# A nanobody at the helices and loops of a conserved protein

The starting design was a 122-residue nanobody set against a target known simply as a conserved protein, possibly one domain of it. All structures and outcomes described here were model predictions, not experimental results.

Target sequence: MKGIYVLVVEVKDYIEESIGSLGKLSFEGGLYLYIGSAQSNLELRVKRHLSKNKKLHWHIDYLLKNEKVRIKKVLFNKLDKSWECKIASLIEGKPMPKFGSSDCGCISHLFKVDEGQIKFLNNLGFKDFEMGE

Starting nanobody: QVQLQESGGGLVQPGGSLRLSCAASGYTFGNATMNWVRQAPGEGREWVSGIFSDDGVPYYADSVKGRFTIARDNVKNTLYLLMDSLKSDDTAVYYCARKDYDILRYTSYRYWGQGTQVTVSS

In silico complex, binder last:
């Protein structure tokens, strides 16, 4: 299964975290959306994101390792890879600059948002992705 | 300065069709999409459809998918909304809006037209 996925990420309290090449960044408590793509196996990709026991490779890995950070849910849409940056460009929220976007023209793939953006993604055809279904 | 002007609204019967136009002028900085947003009396604004400025790829709200078509004419610098199979629930003022990227704060609608009224009634 391939497509565009969105991690709905909850940061429970203010944190500071070293995010690989971006250095130390600050994150307010609240709701965040991370936009990514899976080219072959969405379930394996999501399983990796849920794991706390992994080598740190992507910017999102450094954030997800923090004990105050959890994935609340995953949204998915069968859109081709070109939509990764398109979806990121449509999010209304506070961008974390250059987060997850080192190889594309987007300002960011991680945004602090409110619940209304989840509804917006649902209106675009994104659906809840449930592990082990 | 970006300026947007909508036209083509009117009164139409259920099941009818209309074509809205939005003439755009001026220059602006940043990534953008052109959008149609509507507002019924006493309601908040509802996003309807958008189209990417660079490659012209359209995207739609589920409530209008299959009935509405967004299109862009780069020669005329005009955005269109072709509305088919109109329903009473489509009655609203329709706005053309530009969604620009604000690197310092957030992505938001920065430029709006004056709107054009669409009324669907028998």

Residues are numbered sequentially along each chain, not by an antibody scheme. In the binder's second recognition loop, CDR2, Phe52, Val57 and Tyr59 covered a patch formed by target Trp83, Lys86, Leu90 and Leu124, while Asp55 made a salt bridge with that lysine. Framework Trp47 lay against target Phe120 and Leu124, and framework Asp62 shared a backbone hydrogen bond with target Asn123. CDR3 reached target residues 90 to 93 and Ile107.

## 1. Positions 52 and 59

The first variant changed phenylalanine 52 and tyrosine 59, both to tryptophan. It was predicted to bind far more weakly than the starting design. Both original rings rested on target Trp83 and Leu90, so larger ones may have crowded this patch, but no reliable pose emerged to show it.

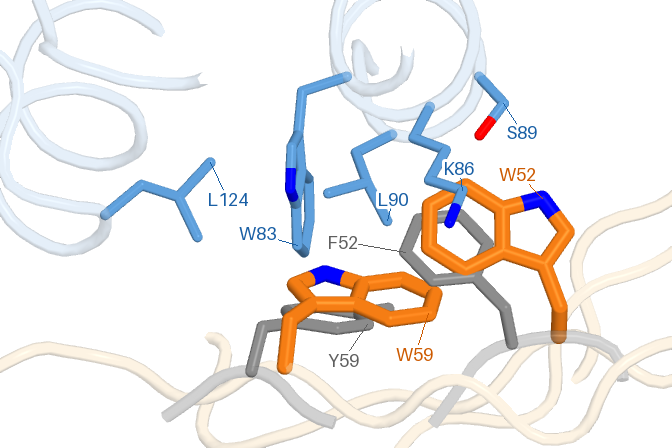
Tryptophan substitutions at binder positions 52 and 59 near target Trp83, Lys86, Leu90 and Leu124, with old side chains gray, new ones orange and target residues blue. Throughout, dashed lines are the polar contacts of just the one model drawn; the discussion ignores those that don't recur across predictions.

## 2. Positions 58 and 109

Changing proline 58 to threonine and tyrosine 109 to arginine raised predicted affinity, and this became the working design. Position 58 in CDR2 only grazed target Trp83 before and after, while position 109 in CDR3 lost a marginal contact with target Glu92.

Elsewhere, binder Lys99 moved its hydrogen bonding from the backbone of target Leu90 to that of Ser89 and Ile91. Binder Tyr106 moved from target Gly93 to Pro97, and binder Thr107 released target Ile91. The gain may have been indirect, and neither substitution could be credited alone.

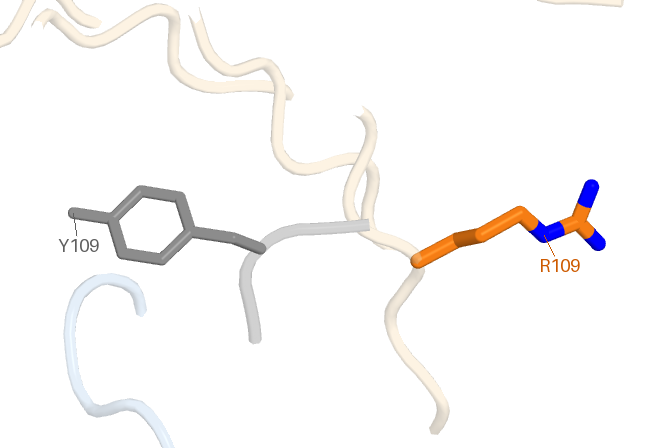
Binder tyrosine 109 to arginine, with the old binder laid onto the new pose and no target residue close enough to draw.

## 3. Positions 99 and 110

Put simply, changing lysine 99 to arginine and arginine 110 to threonine left the modelled grip much as before. Binder Arg99 bonded to the backbone of target Ser89, Leu90 and Ile91, but both CDR3 positions lost salt bridges to target Glu92, and binder Tyr101 lost its bond to target Ser89. Gains and losses may have cancelled, and the pair was not kept.

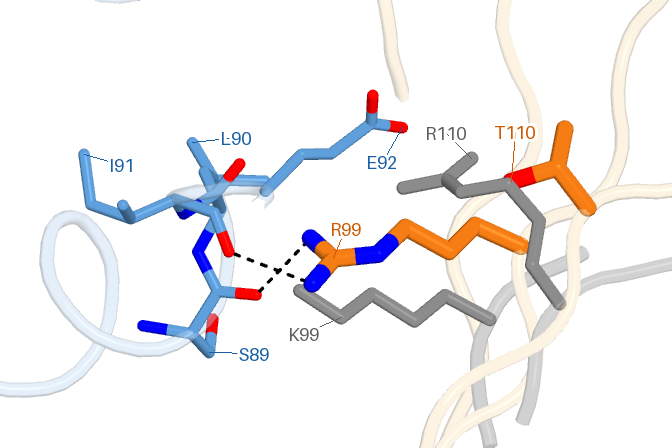
Binder lysine 99 to arginine and arginine 110 to threonine beside target Ser89 through Glu92.

## 4. Position 52

Phenylalanine 52 to tryptophan was evaluated alone. The variant was predicted to bind far more weakly than the working design. The indole kept the packing against target Trp83, Lys86 and Leu90 and added a hydrogen bond to Ser89, while binder Asp54 gained a salt bridge to target Lys86. These contacts did not explain the loss, although the larger ring may have fitted only under strain.

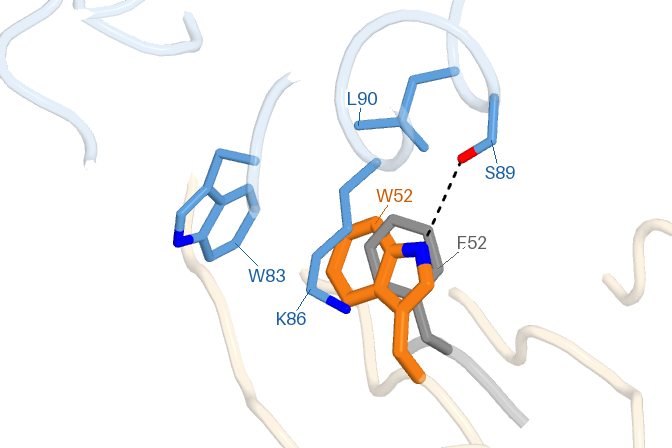
Binder phenylalanine 52 to tryptophan among target Trp83, Lys86, Ser89 and Leu90.

## 5. Positions 106 and 110

Changing tyrosine 106 to phenylalanine and arginine 110 to histidine scarcely altered predicted affinity. Binder Phe106 still lay against target Pro97, Lys98 and Ile107, suggesting that the hydroxyl was dispensable. Binder His110 replaced the salt bridge to target Glu92 with a hydrogen bond and packing. Neither substitution was retained.

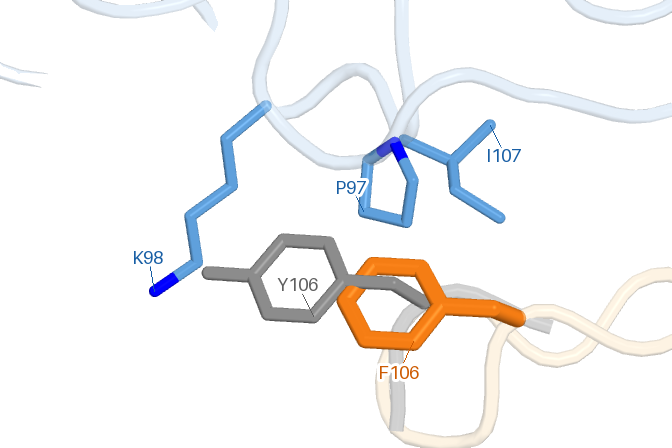
Binder tyrosine 106 to phenylalanine beside target Pro97, Lys98 and Ile107.

## 6. Position 59

With tyrosine 59 changed to phenylalanine, the binder was expected to hold about as tightly as before. The ring still covered target Trp83, Leu90 and Leu124, a largely nonpolar surface with little apparent use for a hydroxyl. The working design stayed unchanged.

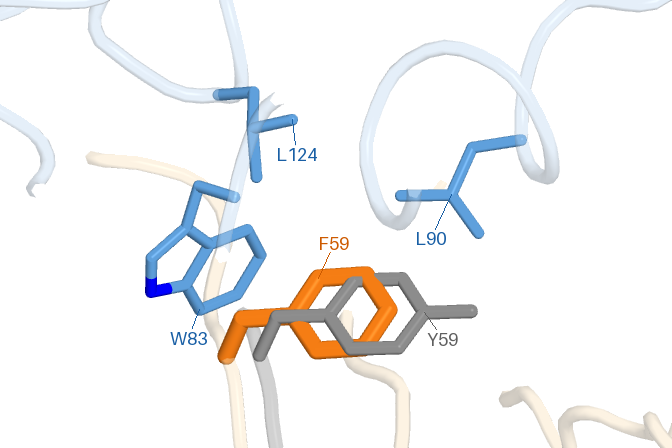
Binder tyrosine 59 to phenylalanine beside target Trp83, Leu90 and Leu124.

## 7. Positions 99 and 106

Lysine 99 to histidine was evaluated with tyrosine 106 to isoleucine. Predicted binding was far weaker, and the binder could not be placed with confidence. Histidine, shorter and mostly uncharged, may have failed to reproduce lysine's bonds to the target backbone and Glu92. Losing the ring beside target Pro97 could also have been responsible.

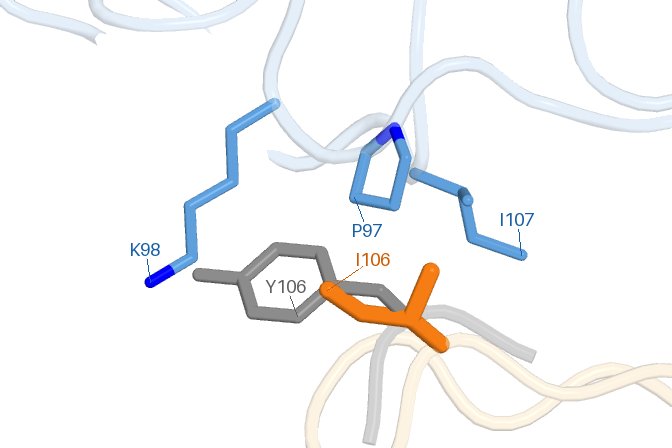
Binder tyrosine 106 to isoleucine near target Pro97, Lys98 and Ile107.

## 8. Positions 101 and 107

Converting tyrosine 101 to methionine and threonine 107 to isoleucine left computed affinity about level. In CDR3, Met101 preserved the packing against target Ser89 and Ile107 without tyrosine's hydrogen bond, which therefore seemed to contribute little. The binder's own residue 107 remained at the fringe of the interface. The pair was set aside.

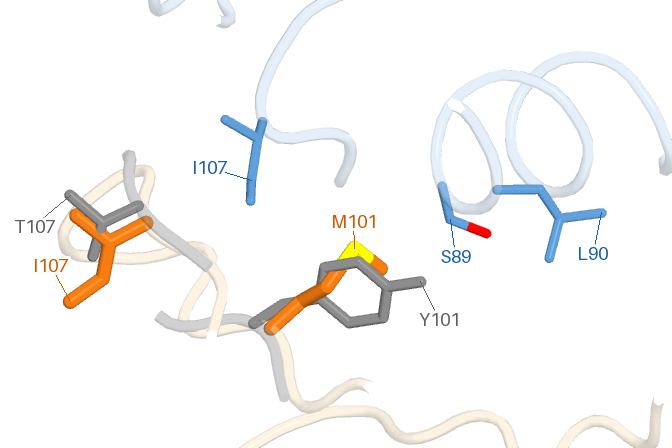
Binder tyrosine 101 to methionine and threonine 107 to isoleucine near target Ser89, Leu90 and Ile107.

## 9. Positions 33 and 106

Changing threonine 33 to asparagine and tyrosine 106 to arginine made the binder stick less tightly in the model. Position 33 in CDR1 only brushed the target in either form. Binder Arg106 gained hydrogen bonds to target Ser101 and the Cys106 backbone but left Pro97. The polar bonds may not have repaid the lost ring packing, though Asn33 could have contributed.

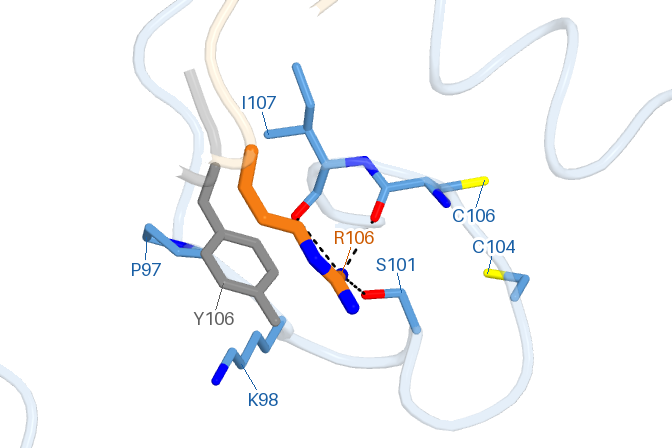
Binder tyrosine 106 to arginine among target Pro97, Lys98, Ser101, Cys106 and Ile107.

## 10. Positions 31 and 110

This variant combined asparagine 31 to serine with arginine 110 to tyrosine. It was predicted to bind about as strongly as the working design and was not adopted. Position 31 in CDR1 made no lasting contact. Binder Tyr110 packed against target Glu92 and hydrogen-bonded to it, again suggesting that positive charge was optional here.

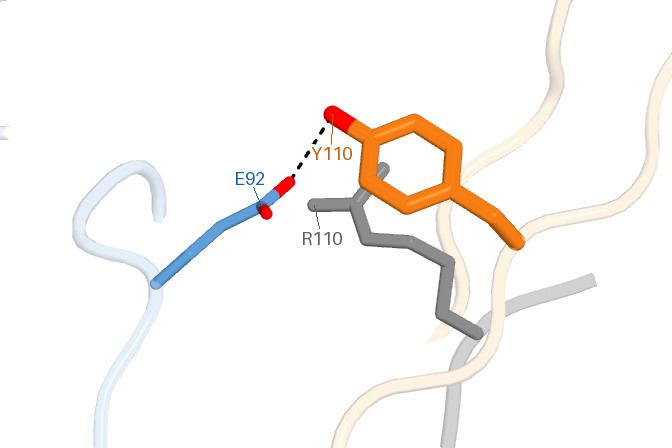
Binder arginine 110 to tyrosine beside target Glu92.

## 11. Positions 57 and 59

Changing valine 57 to glutamine and tyrosine 59 to phenylalanine had little effect on predicted affinity. Binder Gln57 stayed on target Trp83 but left Lys86, while binder Phe59 kept the tyrosine's contacts. Valine's contact with the lysine thus appeared expendable. Neither substitution was carried forward.

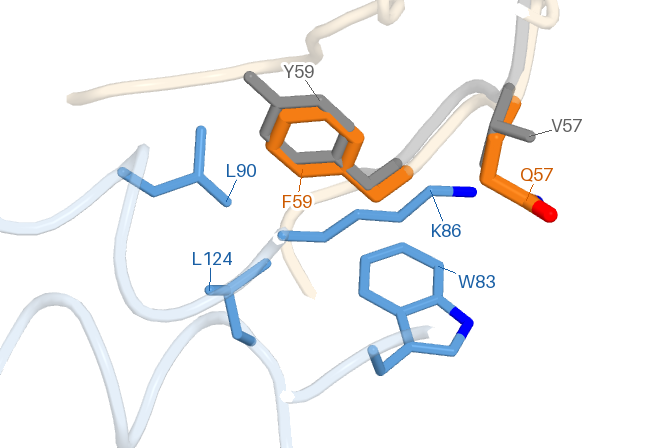
Binder valine 57 to glutamine and tyrosine 59 to phenylalanine near target Trp83, Lys86, Leu90 and Leu124.

## 12. Positions 55 and 107

With aspartate 55 changed to tyrosine and threonine 107 to methionine, the binder was expected to hold far less tightly. No dependable pose was obtained. Removal of the salt bridge to target Lys86 seemed the likelier cause, since binder position 107 had tolerated isoleucine, but neither substitution was tested alone.

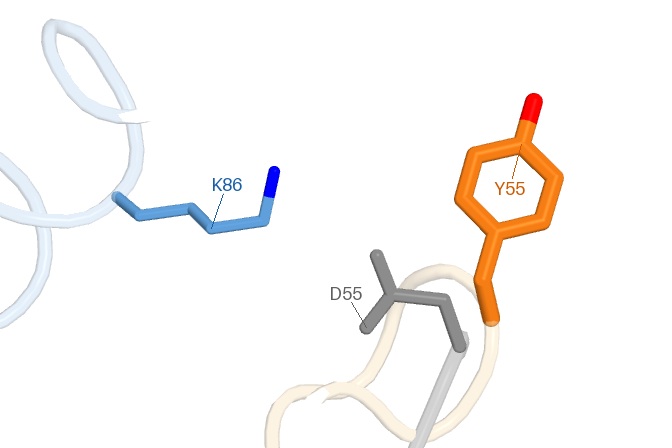
Binder aspartate 55 to tyrosine near target Lys86.

## 13. Positions 52 and 110

Phenylalanine 52 to threonine was evaluated with arginine 110 to lysine. Predicted binding was far weaker, and the binder's placement was uncertain. Because position 110 had accepted less conservative changes, suspicion fell on threonine, probably too small to replace a ring against target Trp83, Lys86 and Leu90.

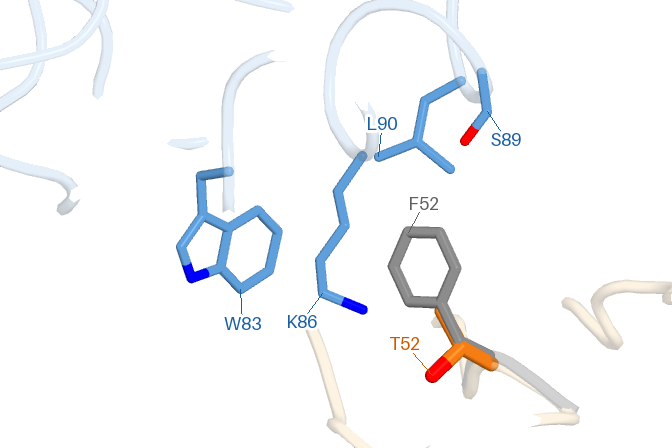
Binder phenylalanine 52 to threonine, laid onto the earlier design's pose, with target Trp83, Lys86, Ser89 and Leu90.

## 14. Position 106

Converting tyrosine 106 to asparagine reduced predicted affinity. The small amide still touched target Pro97 but no longer reached Lys98 or Ile107. Together with the tolerance of phenylalanine, this suggested that the ring's broad surface was what mattered.

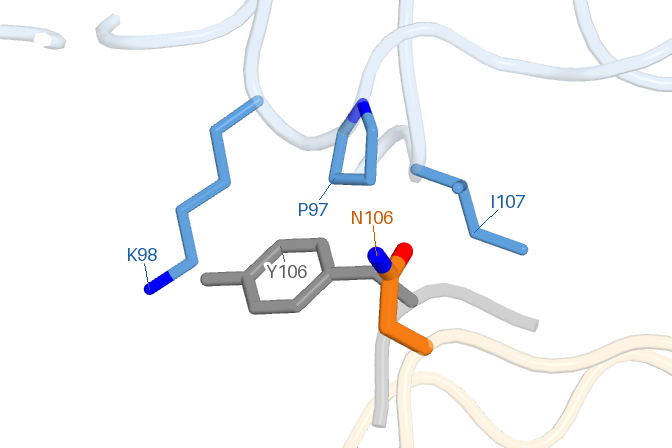
Binder tyrosine 106 to asparagine near target Pro97, Lys98 and Ile107.

## 15. Positions 101 and 106

Changing tyrosine 101 to threonine and tyrosine 106 to glutamate loosened the modelled grip. Binder Thr101 kept target Ile107 but lost Ser89, and binder Glu106 retained only target Pro97. Reduced packing at either position could have accounted for the decline.

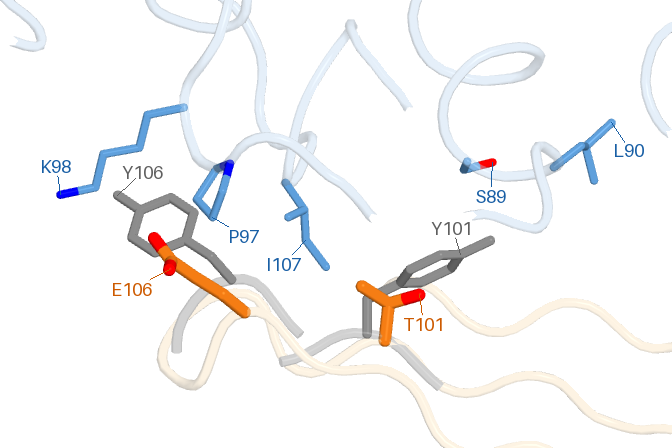
Binder tyrosine 101 to threonine and tyrosine 106 to glutamate near target Ser89, Pro97, Lys98 and Ile107.

## 16. Positions 53 and 59

Serine 53 to isoleucine was evaluated with tyrosine 59 to proline. This variant was predicted to bind more strongly and became the working design. Position 53 had no stable contact in either form. Binder Pro59 kept target Trp83 but gave up Leu90 and Leu124, binder Phe52 left target Trp83, and binder Arg110 gained packing against target Glu92.

The contacts offered no clear explanation. Either substitution might have favored a useful CDR2 conformation, proline for instance by restricting the backbone.

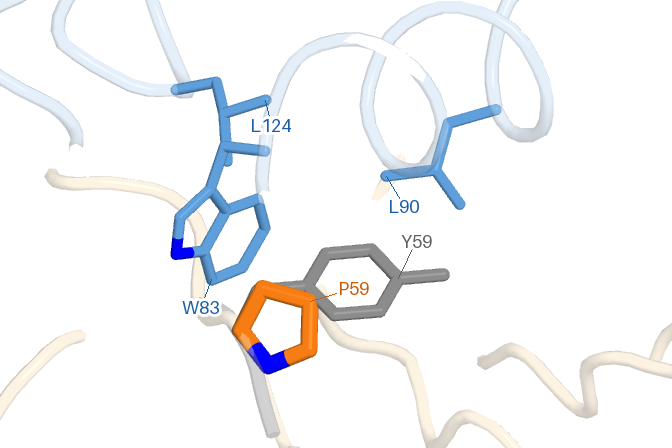
Binder tyrosine 59 to proline near target Trp83, Leu90 and Leu124.

## 17. Position 109

Returning arginine 109 to tyrosine boosted predicted affinity, and the substitution was kept. Whereas arginine had made no lasting contact, the ring lay against target Glu92. The pose shifted, giving that glutamate a salt bridge from framework Arg45 and packing from binder Lys99 in place of Arg110. Binder Phe52 gained target Ser89, while binder Tyr106 left target Lys98 and Ile107.

Fuller enclosure of the glutamate plausibly explained the gain. The result also hinted that Thr58 had driven variant 2, although the background now differed.

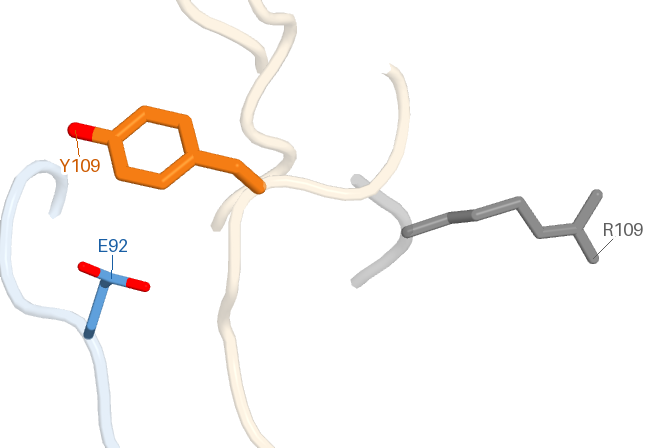
Binder arginine 109 to tyrosine beside target Glu92, with the old binder laid onto the new pose.

## 18. Position 104

With leucine 104 changed to arginine, the binder was predicted to stick far less tightly. This CDR3 leucine had rested on target Pro97 and Ile107, whereas arginine found no stable partner, probably because its charge suited that nonpolar patch poorly. The binder also lost Arg45's salt bridge and Lys99's packing at target Glu92, along with Asp102's packing against target Cys106.

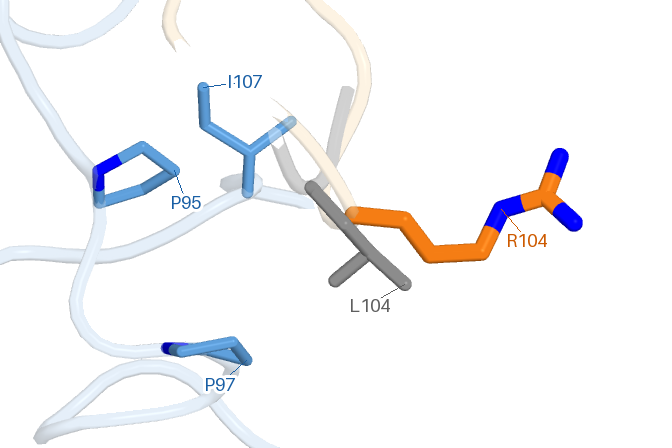
Binder leucine 104 to arginine near target Pro95, Pro97 and Ile107.

## The resulting design

Variant 17 was the best overall, with a confidently modelled interface and far stronger predicted binding than the start. It carried serine 53 to isoleucine, proline 58 to threonine and tyrosine 59 to proline.

Final nanobody: QVQLQESGGGLVQPGGSLRLSCAASGYTFGNATMNWVRQAPGEGREWVSGIFIDDGVTPYADSVKGRFTIARDNVKNTLYLLMDSLKSDDTAVYYCARKDYDILRYTSYRYWGQGTQVTVSS

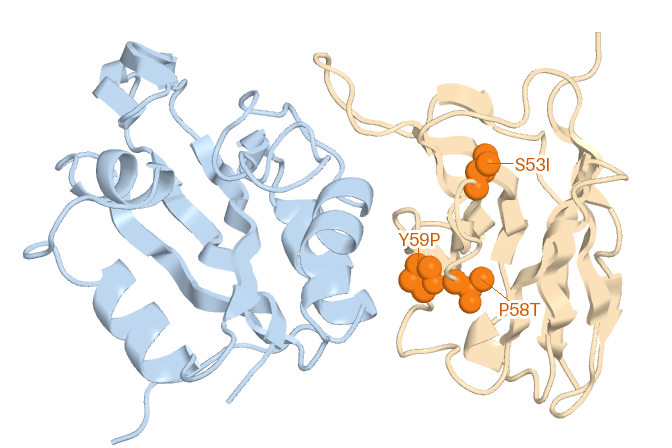
The final complex, with the target pale blue, the binder pale orange and side chains differing from the start as orange spheres.

## What the target asked of a binder

On the target's helical surface, the predictions favored binder Phe52 against Lys86, Ser89 and Leu90, probably supported by an acid at binder position 55 facing the lysine. Framework Trp47 and Asp62 kept their contacts but were never varied.

Along the target's loops, they favored nonpolar leucine at binder position 104 against target Pro97 and Ile107, and tyrosine at 109 beside target Glu92, with framework Arg45 supplying a countercharge. They also appeared to favor a long, positive hydrogen-bond donor at binder position 99 and an aromatic ring at 106, which finally lay against target Glu92, Gly93 and Lys94.

Binder positions 57 and 110 were permissive, and Ile53 with Pro59 was favored as a pair. The predictions argued against tryptophan or, probably, a small residue at 52, against arginine at 104, and against polar nonaromatic residues at 106, even where such changes added hydrogen bonds.